Side-chain swaps in a nanobody directed at a ribonuclease P protein

The target was the protein component of ribonuclease P from Gammaproteobacteria: MTNAVSALSLPKCARLLHSSEFNKVFQDTRLRVSKSAFLVLGNRNDLNRSRLGLIIGRKVASSAVKRNSIKRIIRESFRHISLESLDIIVLARPSSINFAKADLRGILDTLFIELKSKSRHL

The starting binder was a nanobody (VHH): QVKLEESGGGLVQAGGSLRLSCAASGRISGIERMGWFRQTPGKERELVAAIFWAEGVTHYADSVKGRFTISRDNAKSTVYLQMNSLKPEDTAVYYCAARDKVTFRTYWGPGTQVTVSS

The two are predicted to dock like this:
């Protein structure tokens, strides 16, 4: 048995986990893109990798299963794009629960491409 | 041009409650988010809570989850922080912050002292 899906999962070092890591992006947001179900905020970091933080409120998805589904879709999209040294927060809007999984993925892929393009002007 | 006016700080016993308010006035094009940060001497300013204005989505520091609640009044461009079950480690200067969604500037209030004694 291969854990190919698990081996491609987003590792801990590519996540914003602690309040202090979110804090820097909140205090000084240099990148902002949004579309439909999502808002994406970001800034450059001092690392040689990008990191992802998630904000998915209980009002957005009261079910833990639904919240985890949305988290997985965001992480999948993030994992497939090559971003250079960015700390990124993705906020799921309440409307996200009204979209099919494929549509959510398409929105995120578009947003991350736009984010990448904008990051070149930092 | 944009002013943030904080109120509600003070001295309180451990286990007590305080409610902070912050009104945004002046030439603000629209609010992307507002929130509260706090700072103790010798430490960096830390996020306490934020509310994304259009989305109504909130985010809390781990140290305050379940005890603090951020809310807003859209008509008054005002954010509130209800602080319950206060602990001595919550003692800090609390700063209101607002980010303009058009200019992308972040405005800061002058801060209000919260002191929790036990």
């Amino acid at each position: 048995m291969t854990n190919a899906v698990s081996a491609l999962s987003l590792p801990k070092c590519a996540r914003l986990l602690h309040s202090s890591e979110f804090n820097k992006v909140f205090q000084d947001t240099r990148l902002r893109v949004s579309k439909s179900a999502f808002l994406v905020l970001g800034n450059r970091n001092d690392l040689n990798r990008s990191r992802l933080g998630l904000i998915i409120g209980r009002k957005v998805a009261s079910s833990a299963v639904k919240r985890n589904s949305i988290k997985r879709i965001i992480r999948e999209s993030f994992r497939h794009i090559s971003l250079e040294s960015l700390d990124i927060i993705v906020l799921a809007r309440p409307s996200s629960i009204n979209f099919a999984k494929a549509d959510l993925r398409g929105i995120l892929d578009t947003l991350f491409i736009e984010l990448k393009s904008k990051s070149r002007h930092l | 041009q944009v002013k943030l006016e904080e109120s509600g700080g003070g001295l309180v016993q451990a286990g007590g409650s305080l409610r902070l308010s912050c009104a945004a006035s002046g030439r603000i094009s629209g609010i992307e988010r507002m929130g509260w940060f706090r700072q103790t001497p010798g430490k960096e300013r830390e996020l306490v809570a934020a509310i994304f204005w259009a989305e109504g989505v909130t985010h809390y520091a781990d140290s305050v989850k379940g005890r603090f609640t951020i809310s807003r009044d859209n008509a008054k461009s005002t954010v509130y922080l209800q602080m319950n079950s206060l602990k001595p480690e919550d003692t800090a200067v609390y700063y209101c912050a607002a980010r303009d969604k058009v200019t992308f500037r972040t405005y800061w209030g002058p801060g209000t002292q919260v002191t929790v004694s036990s």

Residues are numbered sequentially along each chain, not by an antibody scheme. The site on the target comprised a helix bearing Phe22, Asn23, Phe26 and Gln27, a loop containing Thr29, and strands presenting Arg32 and the hydrophobic Leu39, Leu41, Ile55 and Leu91, with Arg93 in a loop alongside. The nanobody met it with its CDR loops and part of its framework. All structures and outcomes here were predicted by computer, and real binding may differ.

1. The first candidate carried M34S, at a CDR1 methionine that made no steady contact with the target. It was a poorer predicted binder than the starting sequence, which remained the parent. Serine made no steady contact either, so the interface did not explain the loss. Methionine may have supported the loop from within.

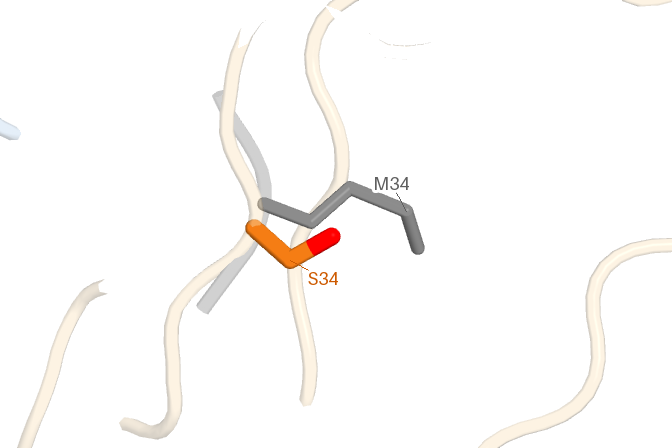
M34S, with no target residue close enough to draw; close-ups show the old side chain in gray, the new in orange and target residues in blue. These views use one predicted model apiece and draw its polar contacts as dashes; the text follows the consensus of the predictions, so the two can differ.

2. E32F replaced the CDR1 glutamate that formed a salt bridge with the target's Arg32. The swap was predicted to be very harmful and was dropped. No reliable arrangement of the complex emerged. Phenylalanine is bulky and uncharged, so a lost charge pair, crowding or both may have been responsible.

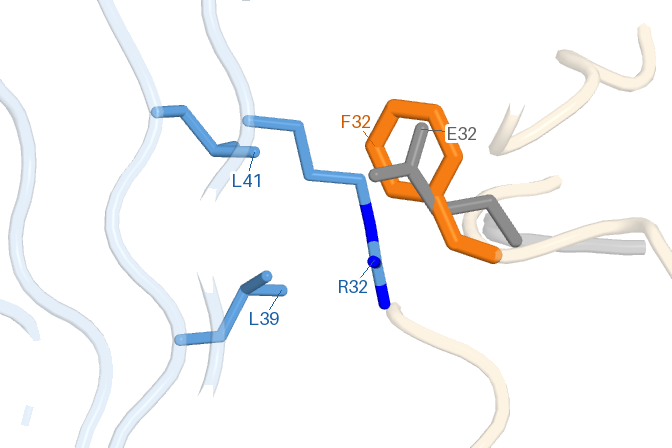
E32F beside target Arg32, Leu39 and Leu41.

3. I28T altered a CDR1 isoleucine with no lasting target contact. This candidate was a better predicted binder and became the parent sequence. Threonine also stayed clear of the target, but in CDR3, Arg99 gained a hydrogen bond to the backbone of target Gln27, and Lys101 packed against target Arg32 despite their like charges. The benefit was presumably indirect, perhaps through a small adjustment of the loops.

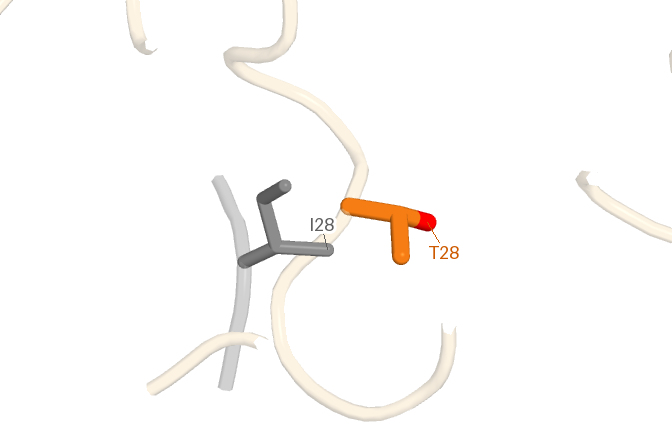
I28T, with no target residue near enough to appear.

4. F52Y+E55L+R99Y changed CDR2 and CDR3 together. Phe52 had packed against target Phe26, Leu39, Leu41, Ile55 and Leu91; Glu55 had paired with target Arg93; and Arg99 had hydrogen-bonded to the backbone of target Gln27 and Thr29. The result was a much poorer predicted binder, and the parent stood. Tyr52 retained only Leu41 and Leu91, Leu55 packed against Arg93 without a salt bridge, and Tyr99 lost the bond to Gln27. A hydroxyl may sit badly in so hydrophobic a patch, but no swap could be blamed individually.

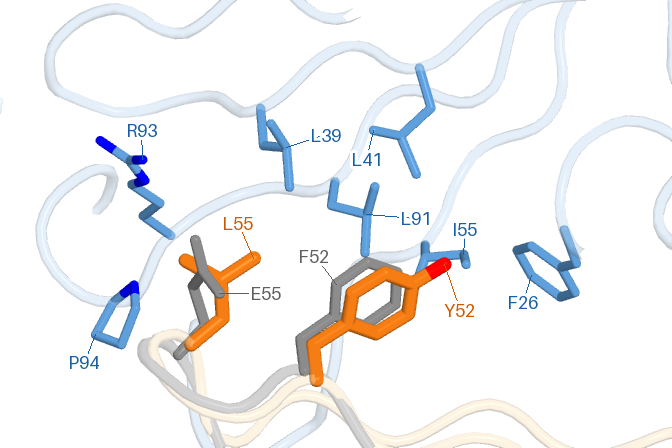
F52Y+E55L among target Phe26, Leu39, Leu41, Ile55, Leu91 and Arg93.

5. T106Y enlarged a CDR3 threonine that only grazed target Gln27. It was predicted to be strongly harmful and was set aside. The tyrosine packed against Gln27 and bonded to its backbone, but the binder shifted, and framework Arg45 and Leu47 lost backbone hydrogen bonds to target Gln27 and Asn23, respectively. The local gain apparently came at the expense of the overall fit.

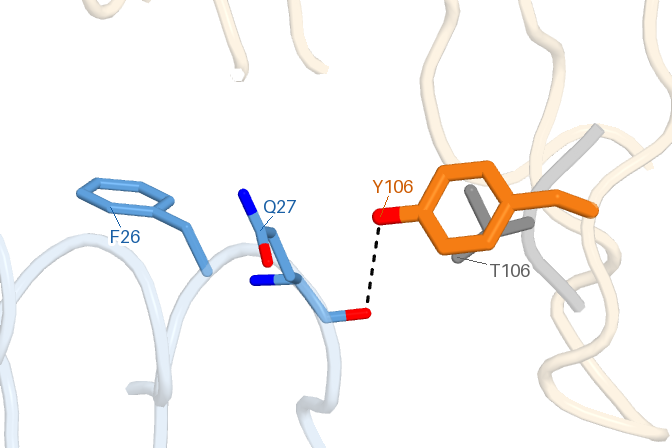
T106Y next to target Phe26 and Gln27.

6. R33P removed a CDR1 arginine that hydrogen-bonded to target Thr29 and the backbone of target Phe26. The candidate, a poorer predicted binder, was not kept. Proline packed against Phe26 but had no donor for either bond, and the binder's Phe52 lost touch with target Leu39. The missing bonds or proline's rigid backbone could account for the decline.

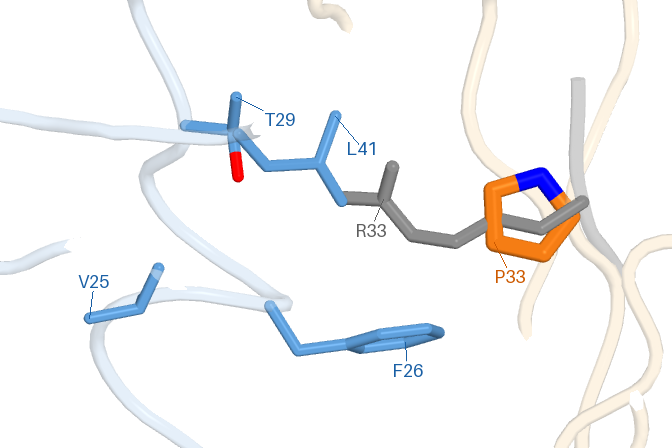
R33P with target Val25, Phe26, Thr29 and Leu41.

7. R33Y+V57I+T106Y revisited Arg33, bonded to target Phe26 and Thr29, and Thr106, at the edge of target Gln27, while lengthening the CDR2 valine that rested on target Leu91. The combination was predicted to be helpful, and all three swaps entered the parent sequence. Both tyrosines packed against Phe26 and hydrogen-bonded to its backbone, while Ile57 kept the Leu91 contact. Tyrosine suits such a spot because it offers both a ring and a donor. Since T106Y alone had been predicted to be harmful, its effect evidently depended on the accompanying swaps, whose separate contributions were unknown.

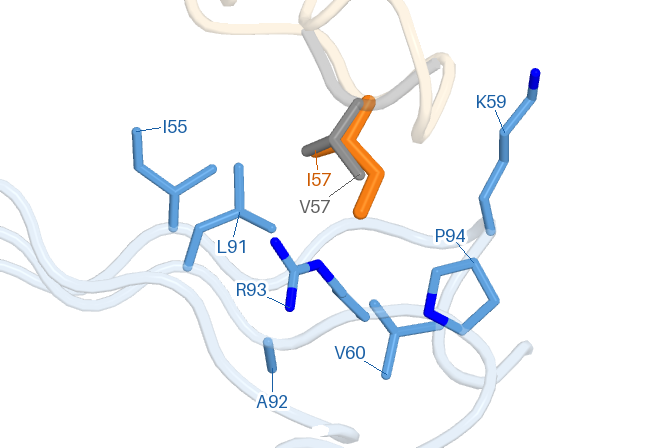
V57I near target Ile55, Val60, Leu91 and Arg93.

8. F52N put a small amide in place of the CDR2 ring that spanned target Phe26, Leu39, Leu41, Ile55 and Leu91. The outcome was a far poorer predicted binder, leaving the parent unchanged. The complex could not be modelled with confidence, probably because short, polar asparagine could not cover this nonpolar surface.

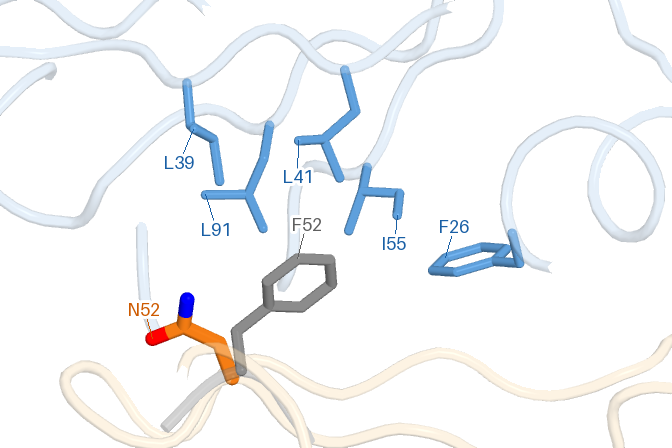
F52N laid onto the parent's pose, with target Phe26, Leu39, Leu41, Ile55 and Leu91.

9. In E55V+G56Y+R99K, the residues replaced were Glu55, paired with target Arg93; Gly56, whose backbone bonded to target Lys59; and Arg99, bonded to target Phe26, Gln27 and Thr29. Together the swaps were predicted to be very harmful, and none was retained. Val55 merely packed against Arg93, Tyr56 scarcely reached Lys59, and Lys99 lost the Thr29 bond. Giving up a salt bridge and a flexible glycine could both have mattered, although the causes were not separated.

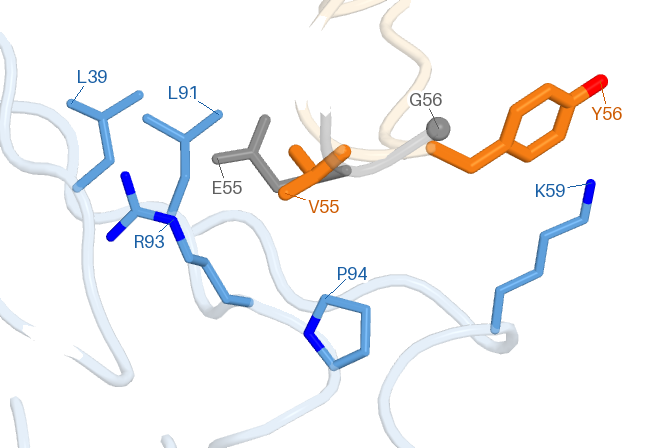
E55V+G56Y with target Leu39, Lys59, Leu91, Arg93 and Pro94.

10. F52I exchanged the ring lying on target Phe26 and the neighboring strands for a branched aliphatic side chain. This candidate was a much poorer predicted binder and was discarded. Its placement on the target was uncertain, suggesting that hydrophobicity was insufficient without the reach and flat shape of phenylalanine.

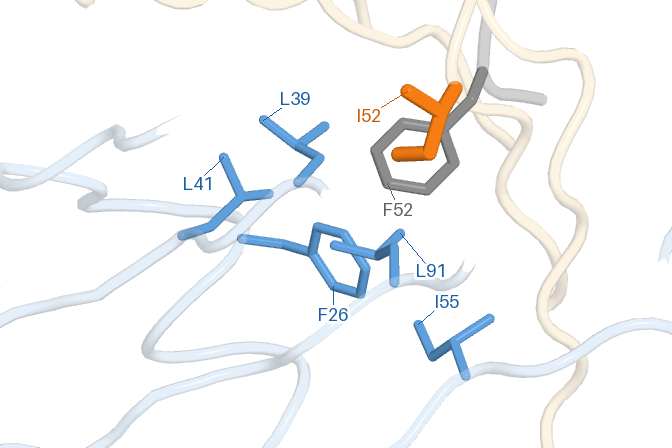
F52I amid target Phe26, Leu39, Leu41, Ile55 and Leu91.

11. E32D+R99K+Y106N altered Glu32, which touched target Arg32 and Leu39; Arg99, bonded to target Phe26, Gln27 and Thr29; and Tyr106, packed on target Phe26 and Gln27. The set was predicted to be highly harmful and went no further. Asp32 preserved the salt bridge but no longer reached Leu39, Lys99 lost Thr29, and Asn106 made only a backbone bond to Gln27. The smaller side chains seemed to preserve polar links while sacrificing packing, though no swap was isolated.

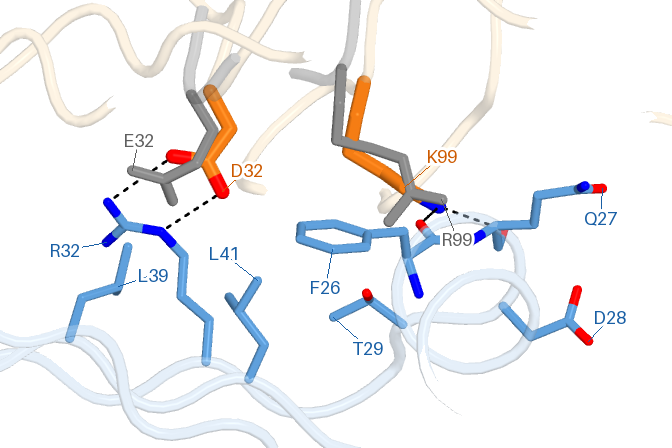
E32D+R99K with target Phe26, Gln27, Thr29, Arg32 and Leu39.

12. F52Y+I57F+R99G changed Phe52 on the target's hydrophobic patch, Ile57 on target Leu91, and Arg99 along target Phe26, Gln27 and Thr29. A far poorer predicted binder resulted, so the parent was retained. No dependable binding geometry was found. The enlarged CDR2 residues may have crowded each other, or glycine may have loosened CDR3.

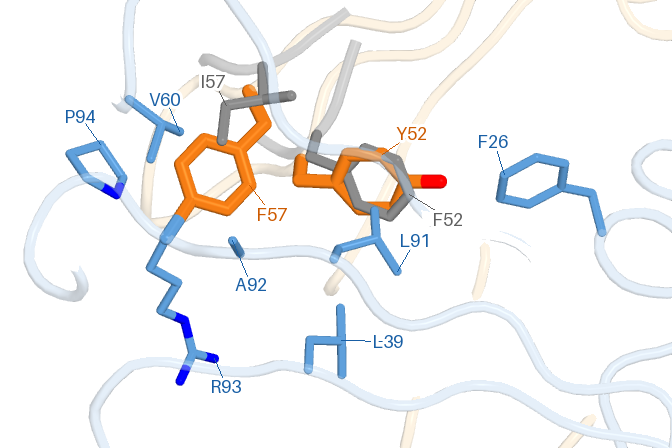
F52Y+I57F beside target Phe26, Leu39, Val60, Leu91 and Arg93.

13. Y33S+E55Y+T58E replaced Tyr33, packed against target Phe26; Glu55, paired with target Arg93; and CDR2 Thr58, which brushed target Ile55. These swaps were jointly predicted to be very harmful and were abandoned. Neither Ser33 nor Glu58 held a steady contact, and Tyr55 packed on target Leu39 and Arg93 without a charge pair. Losing both ring packing and a salt bridge was a plausible cause.

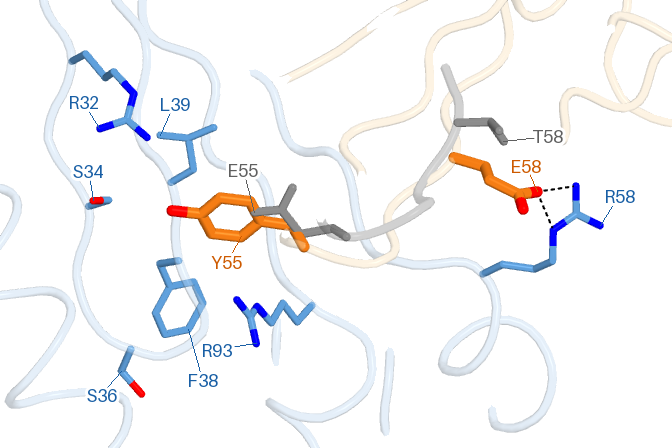
E55Y+T58E with target Arg32, Leu39, Arg58 and Arg93.

14. F52G deleted the side chain that bridged target Phe26 and the hydrophobic strands. The candidate was a much poorer predicted binder and was not pursued. It had no well-defined position on the target, as might be expected if removing the ring left a cavity in the interface.

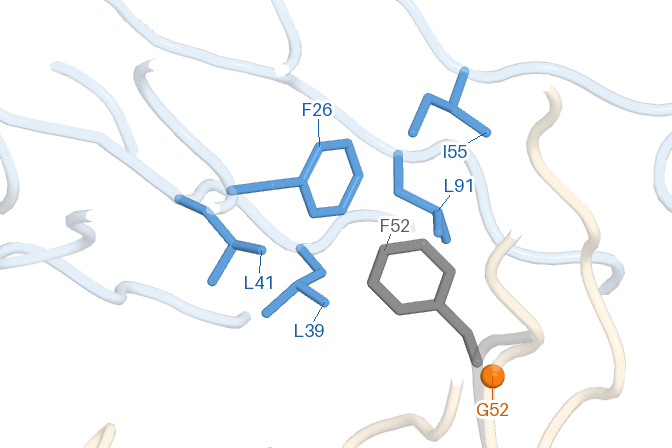
F52G superimposed on the parent's pose, with target Phe26, Leu39, Leu41, Ile55 and Leu91.

15. R99L replaced the CDR3 arginine that hydrogen-bonded to target Thr29 and the backbone of target Phe26 and Gln27. It was predicted to be helpful and was carried into the parent sequence. Leucine gave up those bonds and simply packed against Thr29. Meanwhile, the binder's Glu32, Leu47 and Ala50 gained packing on target Leu41, Asn23 and Phe26, respectively. With Tyr33 and Tyr106 already bonding to the Phe26 backbone, arginine may have been dispensable, and a compact, neutral residue may have allowed a closer fit.

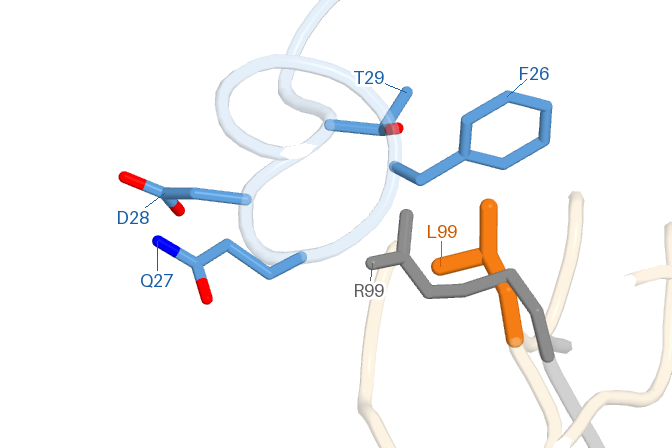
R99L alongside target Phe26, Gln27, Asp28 and Thr29.

16. E32Y replaced the glutamate that now packed against target Leu39 and Leu41 as well as pairing with target Arg32. This gave a far poorer predicted binder, and Glu32 stayed. As with phenylalanine, the complex could not be placed reliably. A hydroxyl on the ring apparently could not stand in for a slender, charged side chain.

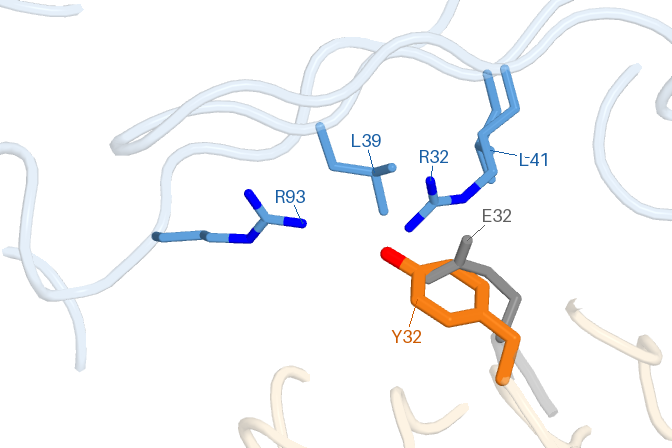
E32Y overlaid on the parent's pose, with target Arg32, Leu39, Leu41 and Arg93.

17. F52L substituted leucine for the ring contacting target Phe26, Leu39, Leu41, Ile55 and Leu91. The swap was predicted to be strongly harmful and was declined. Leucine reached only Leu39 and Leu91, and framework Arg45 lost its backbone bond to target Asn23. Like isoleucine, it was probably the wrong size and shape to span the patch.

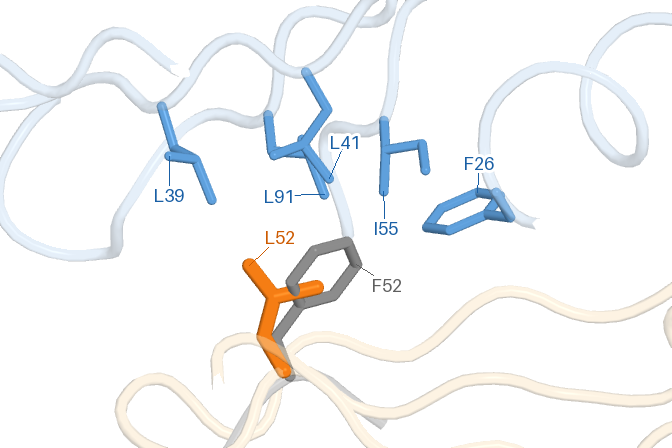
F52L facing target Phe26, Leu39, Leu41, Ile55 and Leu91.

18. E55P replaced the CDR2 glutamate that packed on target Leu91 and formed a salt bridge with target Arg93. The candidate was a poorer predicted binder than the parent and was not adopted. Proline touched only target Pro94. The lost charge pair was a likely cause, though proline could also have distorted the loop.

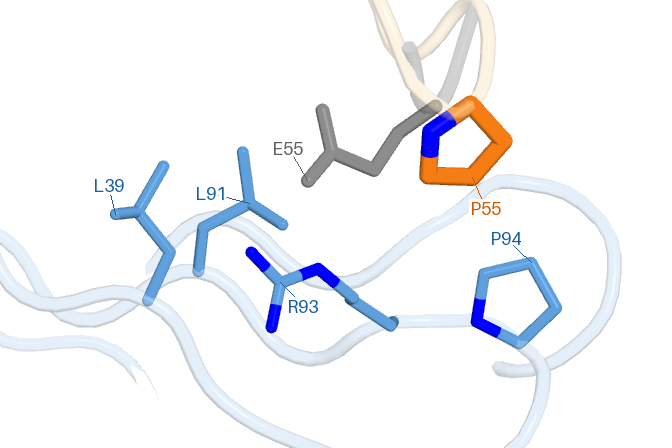
E55P near target Leu39, Leu91, Arg93 and Pro94.

The best design was candidate 15, which carried I28T+R33Y+V57I+R99L+T106Y. It was a far better predicted binder than the starting nanobody, with a confidently modelled interface.

Its sequence was: QVKLEESGGGLVQAGGSLRLSCAASGRTSGIEYMGWFRQTPGKERELVAAIFWAEGITHYADSVKGRFTISRDNAKSTVYLQMNSLKPEDTAVYYCAALDKVTFRYYWGPGTQVTVSS

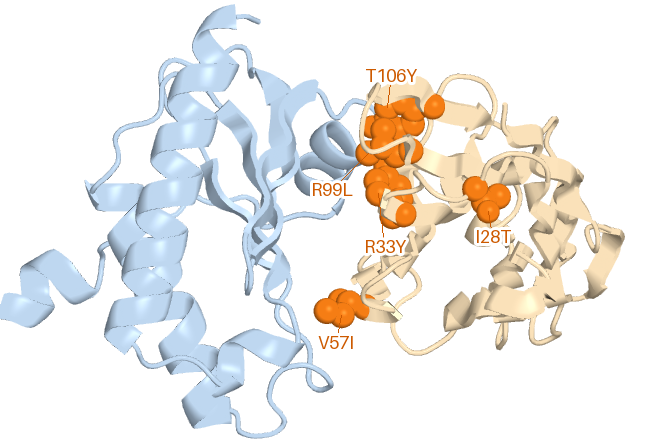
The final complex, with the target pale blue, the binder pale orange and side chains that differ from the start as orange spheres.

The predictions favored, above all, phenylalanine at binder position 52, covering target Phe26, Leu39, Leu41, Ile55 and Leu91. Smaller replacements fared badly whether polar or hydrophobic, as did both combinations containing tyrosine there. On either side, they favored glutamates at binder positions 32 and 55, pairing with target Arg32 and Arg93 while packing on nearby leucines.

Around target Phe26, the preferred arrangement had tyrosines at binder positions 33 and 106, introduced together with Ile57 on target Leu91, and leucine at 99 against target Thr29. Framework Arg45 and Leu47 held target Asn23 through backbone hydrogen bonds. Away from the interface, Thr28 and Met34 were preferred in the binder. The changes to avoid were aromatic rings at 32, proline at 33 or 55, loss of the ring at 52, and added bulk that won a local contact while displacing the rest of the binder.